# Mutating a nanobody against V-type ATP synthase subunit F

The target was subunit F of the V-type ATP synthase from a Thermoprotei archaeon, possibly just one domain of it.

Target sequence: MLVDMLASLAGKFKNKLYSIMAGGILKVVFIGDKDTVTAFRLIGIEGIVVNSPSEMESRLSEVIRERKDVGLILLSDYYATDLMERINELRLKFAIPAITIVPSRRSRGEFKVDYKEVIKSALGLKV

The starting binder was a 122-residue nanobody: QVQLQESGGGLVQAGGSLRLSCAASGSTSRIAAMGWYRQAPGKEREFVATILSNGNTVYADSVKGRFTISRDNAKNTVYLQMNSLKPEDTAVYYCAVAKMRTGGLLNVDDYWGQGTQVTVSS

Co-folded model of the target and the binder:
Amino acid sequence: MLVDMLASLAGKFKNKLYSIMAGGILKVVFIGDKDTVTAFRLIGIEGIVVNSPSEMESRLSEVIRERKDVGLILLSDYYATDLMERINELRLKFAIPAITIVPSRRSRGEFKVDYKEVIKSALGLKV
Amino acid sequence: QVQLQESGGGLVQAGGSLRLSCAASGSTSRIAAMGWYRQAPGKEREFVATILSNGNTVYADSVKGRFTISRDNAKNTVYLQMNSLKPEDTAVYYCAVAKMRTGGLLNVDDYWGQGTQVTVSS
Repeated sequence: MLVDMLASLAGKFKNKLYSIMAGGILKVVFIGDKDTVTAFRLIGIEGIVVNSPSEMESRLSEVIRERKDVGLILLSDYYATDLMERINELRLKFAIPAITIVPSRRSRGEFKVDYKEVIKSALGLKV
Repeated sequence: QVQLQESGGGLVQAGGSLRLSCAASGSTSRIAAMGWYRQAPGKEREFVATILSNGNTVYADSVKGRFTISRDNAKNTVYLQMNSLKPEDTAVYYCAVAKMRTGGLLNVDDYWGQGTQVTVSS
């Protein structure tokens, strides 16, 4: 699903070098609360469950260091608000992976989130 | 805002080797990818190889096993080692850089070098 979406966009960007790469080899990973991980897994997105801000920071750093196949990291807003200074530091240091904070099911209660649209926005595909 | 300086082209006999270099200068933060395209006379510019800022590499099928891309992060320089060169590799080789903008992973600005000629004689 995400691979298909990225592949269909590969020819639309000026720098095909980058677009082919993003569509062909880079993955999206979500890090956050269990409920939101479950929602992302249903649409084929790898999820890492964490139970605290300190655990989120540890797993975020691990993915950046060790996962060369990851181009986009999505973070649950439930924990990420305690990490904003660190997240901003990482965003300045690394072009890849990109880091995006997303609404979580835990923070939203009954509100339904369209996670496919969240991913499109984080990729830069929304006007 | 990113300037690219290419070097290393030239004339070589078939079976030989060349090493291309491309140094990026100026506003070089958040470079997501550096790589190479080539254009032979009468043909469209085609992808050769790229290296991403996270270290991943991708090659066109026509050069796999013969060409190696690498990067020196301290120098913001990408290299293309071209071995077992064939007359079909004759082309102008262009360095390309994608620099990330705000607004998402795929939102990049493109920068291109002026090109360097590689000629492989039979």

The site combined helical stretches around target Leu17 and Leu123, strand residues such as Ala98, and loops carrying Leu26, Lys68 and Ile96. Numbering runs sequentially along each chain and follows no antibody scheme. All structures and binding changes described here were computed, and none was measured. Each variant was built from the current lead, initially the starting design, and compared with it.

## L106F

Binder Leu106, in CDR3, lay against target Leu123 and Leu125 and shared a backbone hydrogen bond with Leu123. My guess from the predictions is that L106F left binding essentially unchanged, and it was not kept. The ring preserved those contacts and reached target Leu17, Tyr18 and Met21, with a new hydrogen bond from the backbone to Tyr18. Leucine may already have covered this patch adequately.

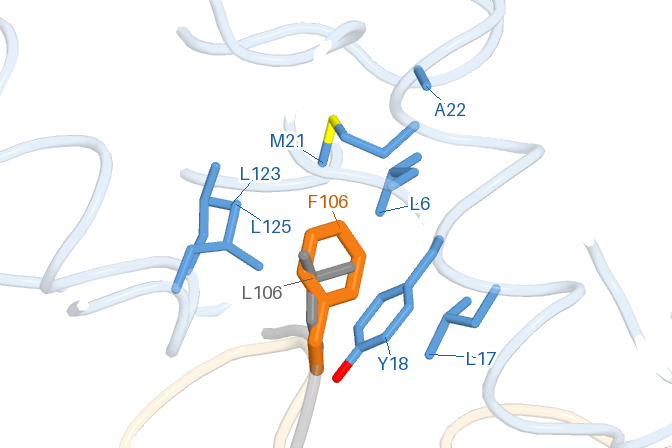
L106F near target Leu17, Tyr18, Met21 and Leu123, with the old side chain gray, the new one orange and target residues blue. Each close-up shows one of several predicted models, with close polar atoms joined by dashes; only those that persist from model to model count as bonds in the text.

## D110S

Binder Asp110, in CDR3, rested against target Lys14 and Asn15. The predicted effect of D110S on binding was detrimental, so aspartate stayed. Serine made no lasting contact, probably because it was shorter and lacked a negative charge to complement the lysine.

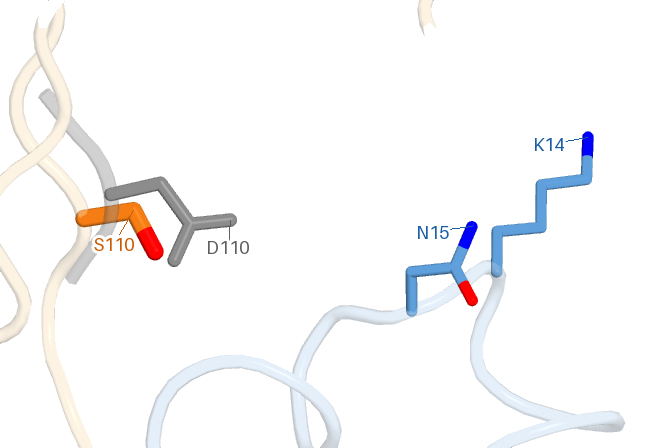
D110S beside target Lys14 and Asn15.

## N56V

Binder Asn56, in CDR2, hydrogen-bonded to the backbone of target Lys68. In predicted binding, N56V made the nanobody superior to the current lead, which it replaced. Valine gave up the bond and only grazed target Ile25 and Lys68. A nonpolar group may be cheaper to shield from water here, but the contacts did not explain the gain.

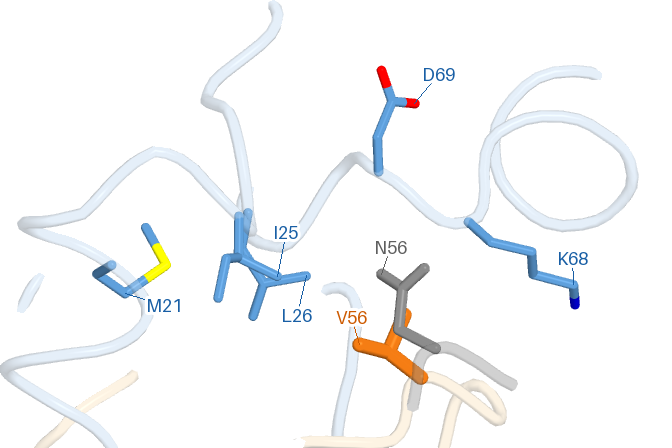
N56V near target Ile25 and Lys68.

## S53K/A96Y/V108M

Binder Ser53, in CDR2, hydrogen-bonded to the backbone of target Ile96, while Ala96 and Val108 in CDR3 touched target Phe13 and Lys14, respectively. I would predict that S53K/A96Y/V108M greatly weakened binding, and it was discarded. The variant could not be placed reliably on the target. Losing the serine's bond or adding bulk could have been responsible.

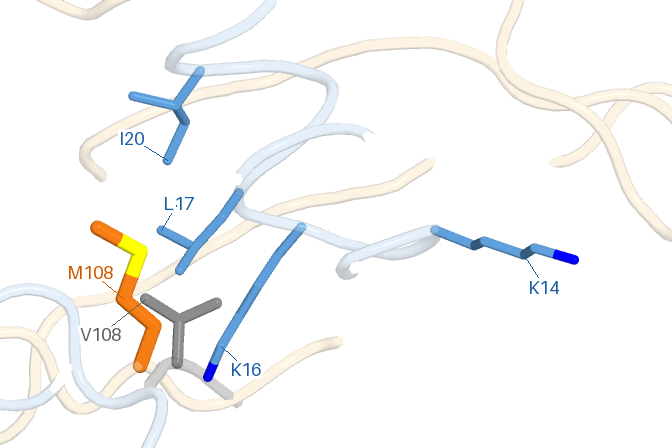
V108M near target Lys14, Lys16, Leu17 and Ile20.

## G103F

Binder Gly103, in CDR3, brushed target Ser121 and Gly124. The computed effect of G103F was neutral, and the current lead stood. Phenylalanine settled against target Arg91. Aromatic rings often pair well with arginine, but this contact alone apparently added little.

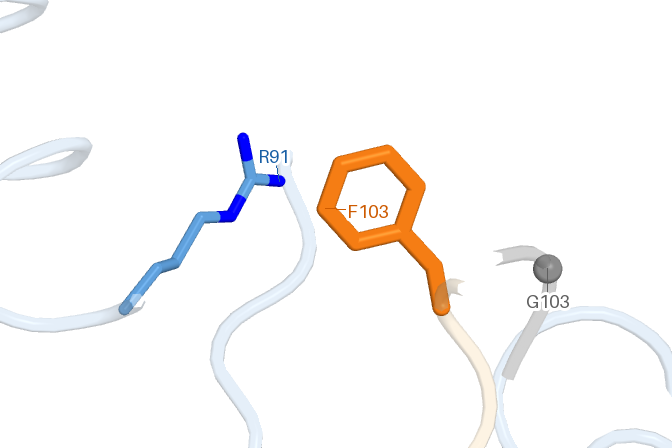
G103F beside target Arg91.

## A96Q

Binder Ala96, at the base of CDR3, touched target Phe13. In terms of modelled binding, A96Q surpassed the current lead and was carried forward. Glutamine made no persistent target contact, but binder Leu105 gained target Leu17, and binder Leu106 recovered a contact with target Leu125 lost with N56V. The benefit may have been indirect, through the positioning of CDR3.

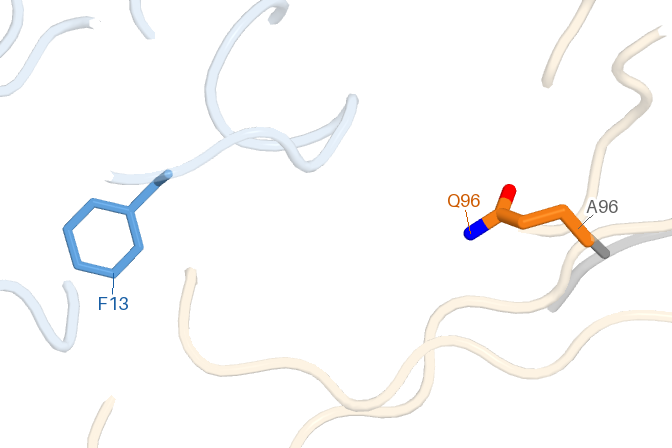
A96Q near target Phe13.

## A33L/G103F/G104R

Binder Ala33, in CDR1, had no consistent partner. In CDR3, Gly103 skimmed target Ser121 and Gly124, and Gly104 skimmed the stretch between and including them. My reading of the predictions is that A33L/G103F/G104R strengthened binding, and it became the current lead.

Leu33 met target Lys16 and Leu17, Phe103 met Arg91, and Arg104 lay along Ala122 and Gly124, although binder Leu105 lost its backbone bond to target Ala122. The larger side chains plausibly covered more surface, but the credit could not be assigned to any one of them.

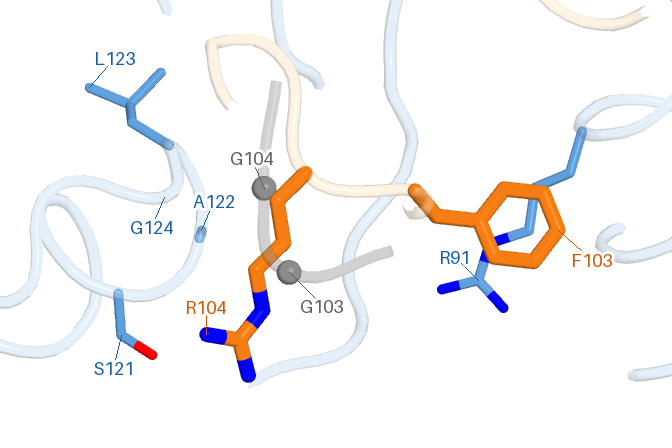
G104R and G103F near target Arg91 and the stretch from Ser121 to Gly124.

## R30T/L33D/V108I

In CDR1, binder Arg30 lightly touched target Arg91 and Ala95, and Leu33 contacted Lys16 and Leu17. Binder Val108 now sat against target Asn15. The predicted effect of R30T/L33D/V108I was severely detrimental, and it was dropped. No dependable binding arrangement emerged. Placing a charged aspartate against target Leu17 was a plausible cost, though it was never tested alone.

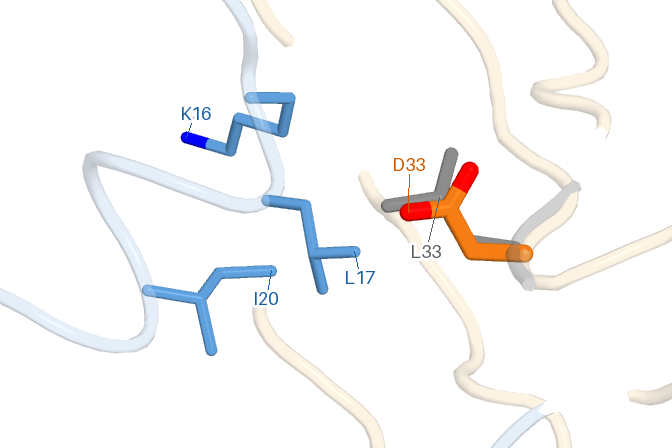
L33D, with the variant laid onto the earlier design's pose, near target Lys16, Leu17 and Ile20.

## L105M

Binder Leu105, in CDR3, occupied a largely nonpolar pocket formed by target Leu17, Met21, Gly71, Ala98 and Leu123. For binding, L105M was expected to be on par with the current lead, and leucine was retained. Methionine kept those partners and restored the backbone bond to target Ala122, which binder Arg104 stopped touching. Its similar volume and flexibility probably let it fill the same space.

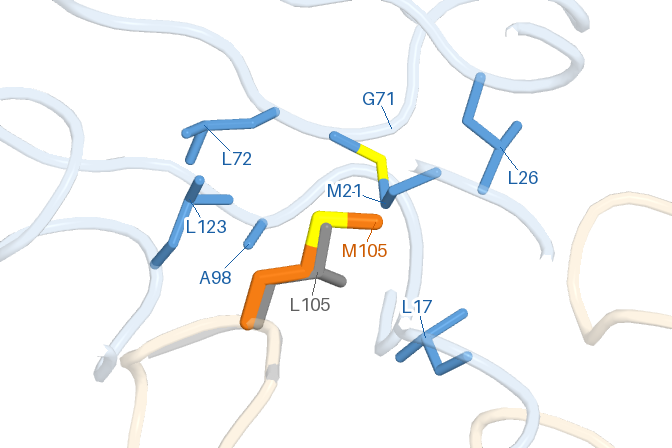
L105M among target Leu17, Met21, Gly71, Ala98 and Leu123.

## L33A/L105S/V108Y

Binder Leu33 contacted target Lys16 and Leu17, Leu105 filled the pocket, and Val108 touched target Asn15. My guess from the model is that L33A/L105S/V108Y sharply weakened binding, and it was set aside. Tyr108 reached target Asn15 and Leu17, but Ala33 only brushed Leu17, and Ser105 made just glancing contacts, away from most of the pocket. CDR2 also lost contacts. Emptying the pocket was a likely contributor.

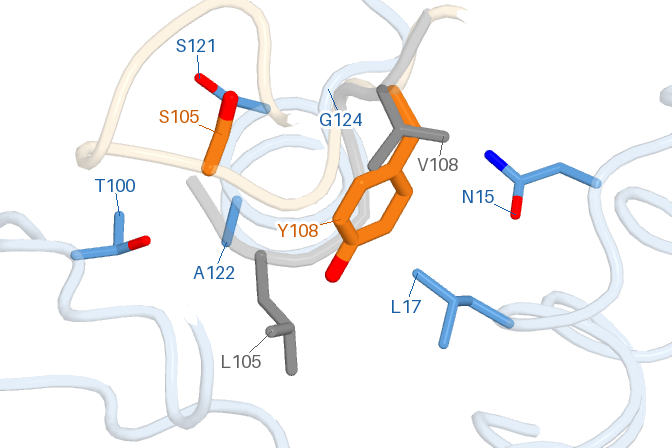
L105S and V108Y, with the old binder laid onto the new pose, near target Asn15, Leu17, Thr100 and Ala122.

## T50S/L105M/V108P

Binder Thr50, in CDR2, grazed target Ile20, while Leu105 held the pocket and Val108 touched target Asn15. The modelled effect of T50S/L105M/V108P was unfavorable, so the current lead remained.

Ser50 brushed target Lys16, and Pro108 met Asn15, Leu17 and Tyr18. Met105 left the pocket for target Ala122 and Gly124, and CDR1 and CDR2 lost contacts, although CDR3 gained backbone hydrogen bonds. Since L105M alone had been tolerated, the other mutations or their combination with it probably caused the shift, perhaps through proline reshaping the loop.

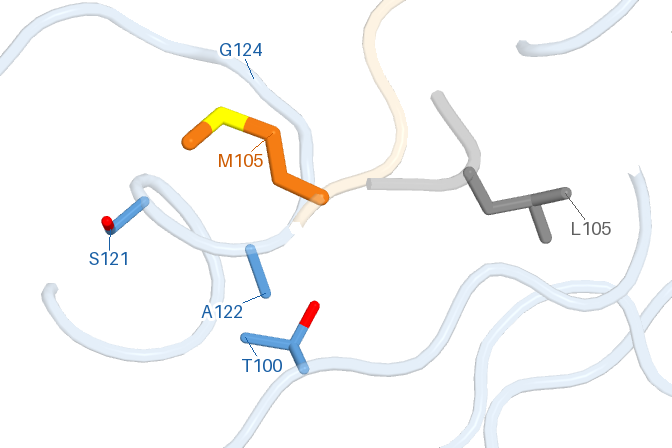
L105M, with the old binder laid onto the new pose, near target Thr100, Ser121, Ala122 and Gly124.

## L105W

Binder Leu105 sat in the pocket bounded by target Leu17, Met21, Gly71, Ala98 and Leu123. In predicted binding, L105W left the nanobody far inferior to the current lead, and it was rejected. Tryptophan kept these partners and added target Leu26, but binder Leu106 lost its contacts with target Asn15 and Leu17, and binder Val108 lost Asn15. The large ring probably pushed the neighboring loop out of place.

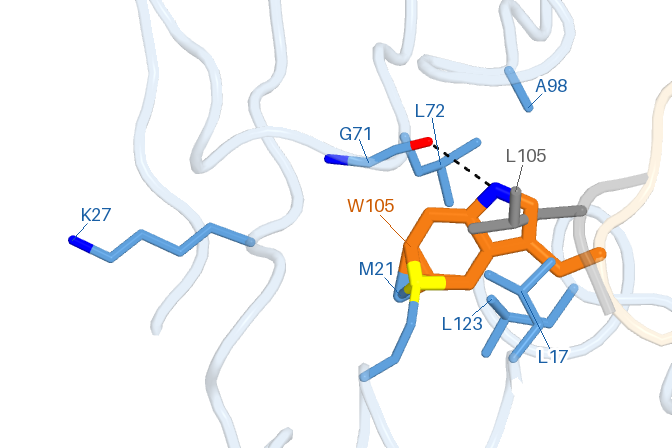
L105W among target Leu17, Met21, Gly71, Ala98 and Leu123.

## L52F

Binder Leu52, in CDR2, nestled against target Ile20, Leu26 and Ile96. I would predict that L52F weakened binding greatly, and it was not adopted. Phenylalanine added target Leu17 to those partners, while binder Leu33 lost target Lys16. These small changes did not account for so large a drop, though the rigid ring may have crowded a space suited to leucine.

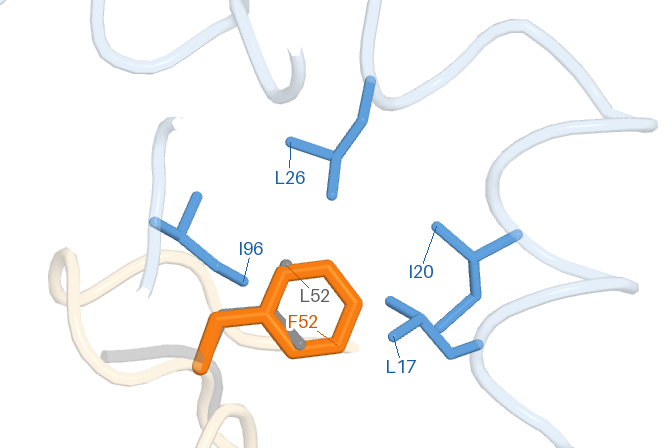
L52F among target Leu17, Ile20, Leu26 and Ile96.

## S53G/N107L/V108Y

Binder Ser53 hydrogen-bonded to the backbone of target Ile96. In CDR3, Asn107 grazed target Leu123 and Val108 touched Asn15. The computed effect of S53G/N107L/V108Y was strongly detrimental, and the current lead was kept.

Leu107 met target Gly124, and Tyr108 contacted Leu17 and hydrogen-bonded to Asn15 and the Lys16 backbone. Gly53 lost the bond to target Ile96. That bond may have mattered more than the additions, but positions 53 and 108 were never changed singly.

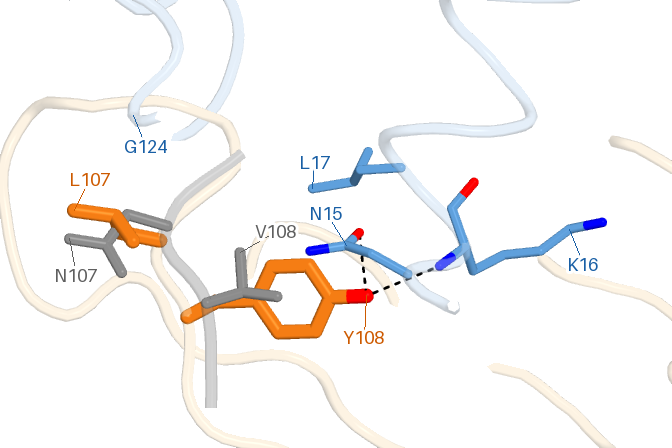
V108Y and N107L near target Asn15, Lys16, Leu17 and Gly124.

## L33T

Binder Leu33 rested against target Lys16 and Leu17. In terms of expected binding, L33T was level with the current lead, which stayed in place. Threonine only skimmed target Leu17, and binder Leu105 exchanged target Ala98 for Ile96. Close contact from position 33 therefore seemed dispensable, hinting that the earlier triple mutation owed more to its CDR3 changes.

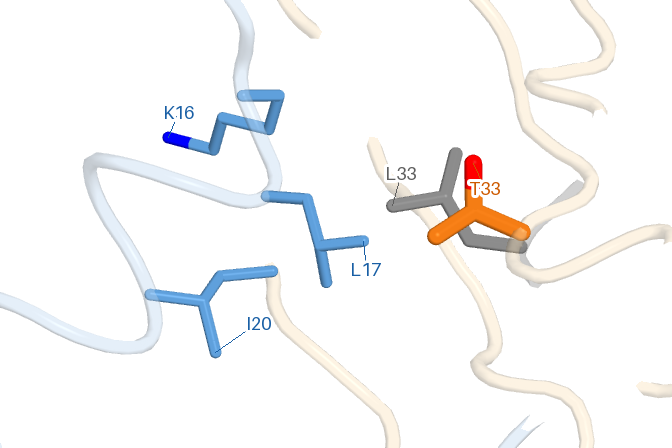
L33T near target Lys16, Leu17 and Ile20.

## The final design

The best design carried A33L/N56V/A96Q/G103F/G104R. It was predicted to bind far better than the starting nanobody, with a confidently modelled interface.

Final sequence: QVQLQESGGGLVQAGGSLRLSCAASGSTSRIALMGWYRQAPGKEREFVATILSNGVTVYADSVKGRFTISRDNAKNTVYLQMNSLKPEDTAVYYCQVAKMRTFRLLNVDDYWGQGTQVTVSS

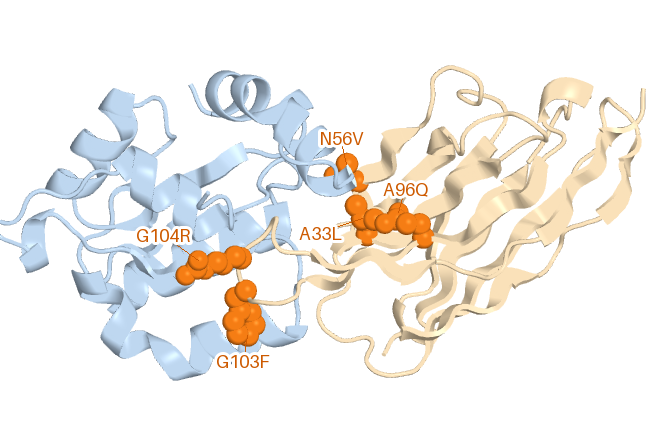
The whole final complex, with the target pale blue, the binder pale orange and side chains that differ from the start as orange spheres.

## What this target wants from a binder

The predictions favored medium-sized nonpolar side chains at the heart of the site. Binder position 105 took leucine or methionine in the pocket around target Leu17, Met21, Ala98 and Leu123, and position 52 preferred leucine against target Ile20, Leu26 and Ile96. Position 106 accepted leucine or phenylalanine, both keeping a backbone bond to target Leu123.

Around this core, the predictions favored binder Val56, Gln96 and Asp110, along with Phe103 and Arg104 as introduced together with Leu33. Threonine served equally at position 33. Binder Ser53 and Asn54 supplied hydrogen bonds to the target backbone at Ile96 and Lys68, and appeared worth preserving.

The clearest things to avoid were tryptophan at binder position 105, phenylalanine at 52 and serine at 110. Aspartate at 33, serine at 105 and replacements of Ser53 or Val108 were suspect, though seen only in combinations. Touching more of the target did not by itself improve predicted binding.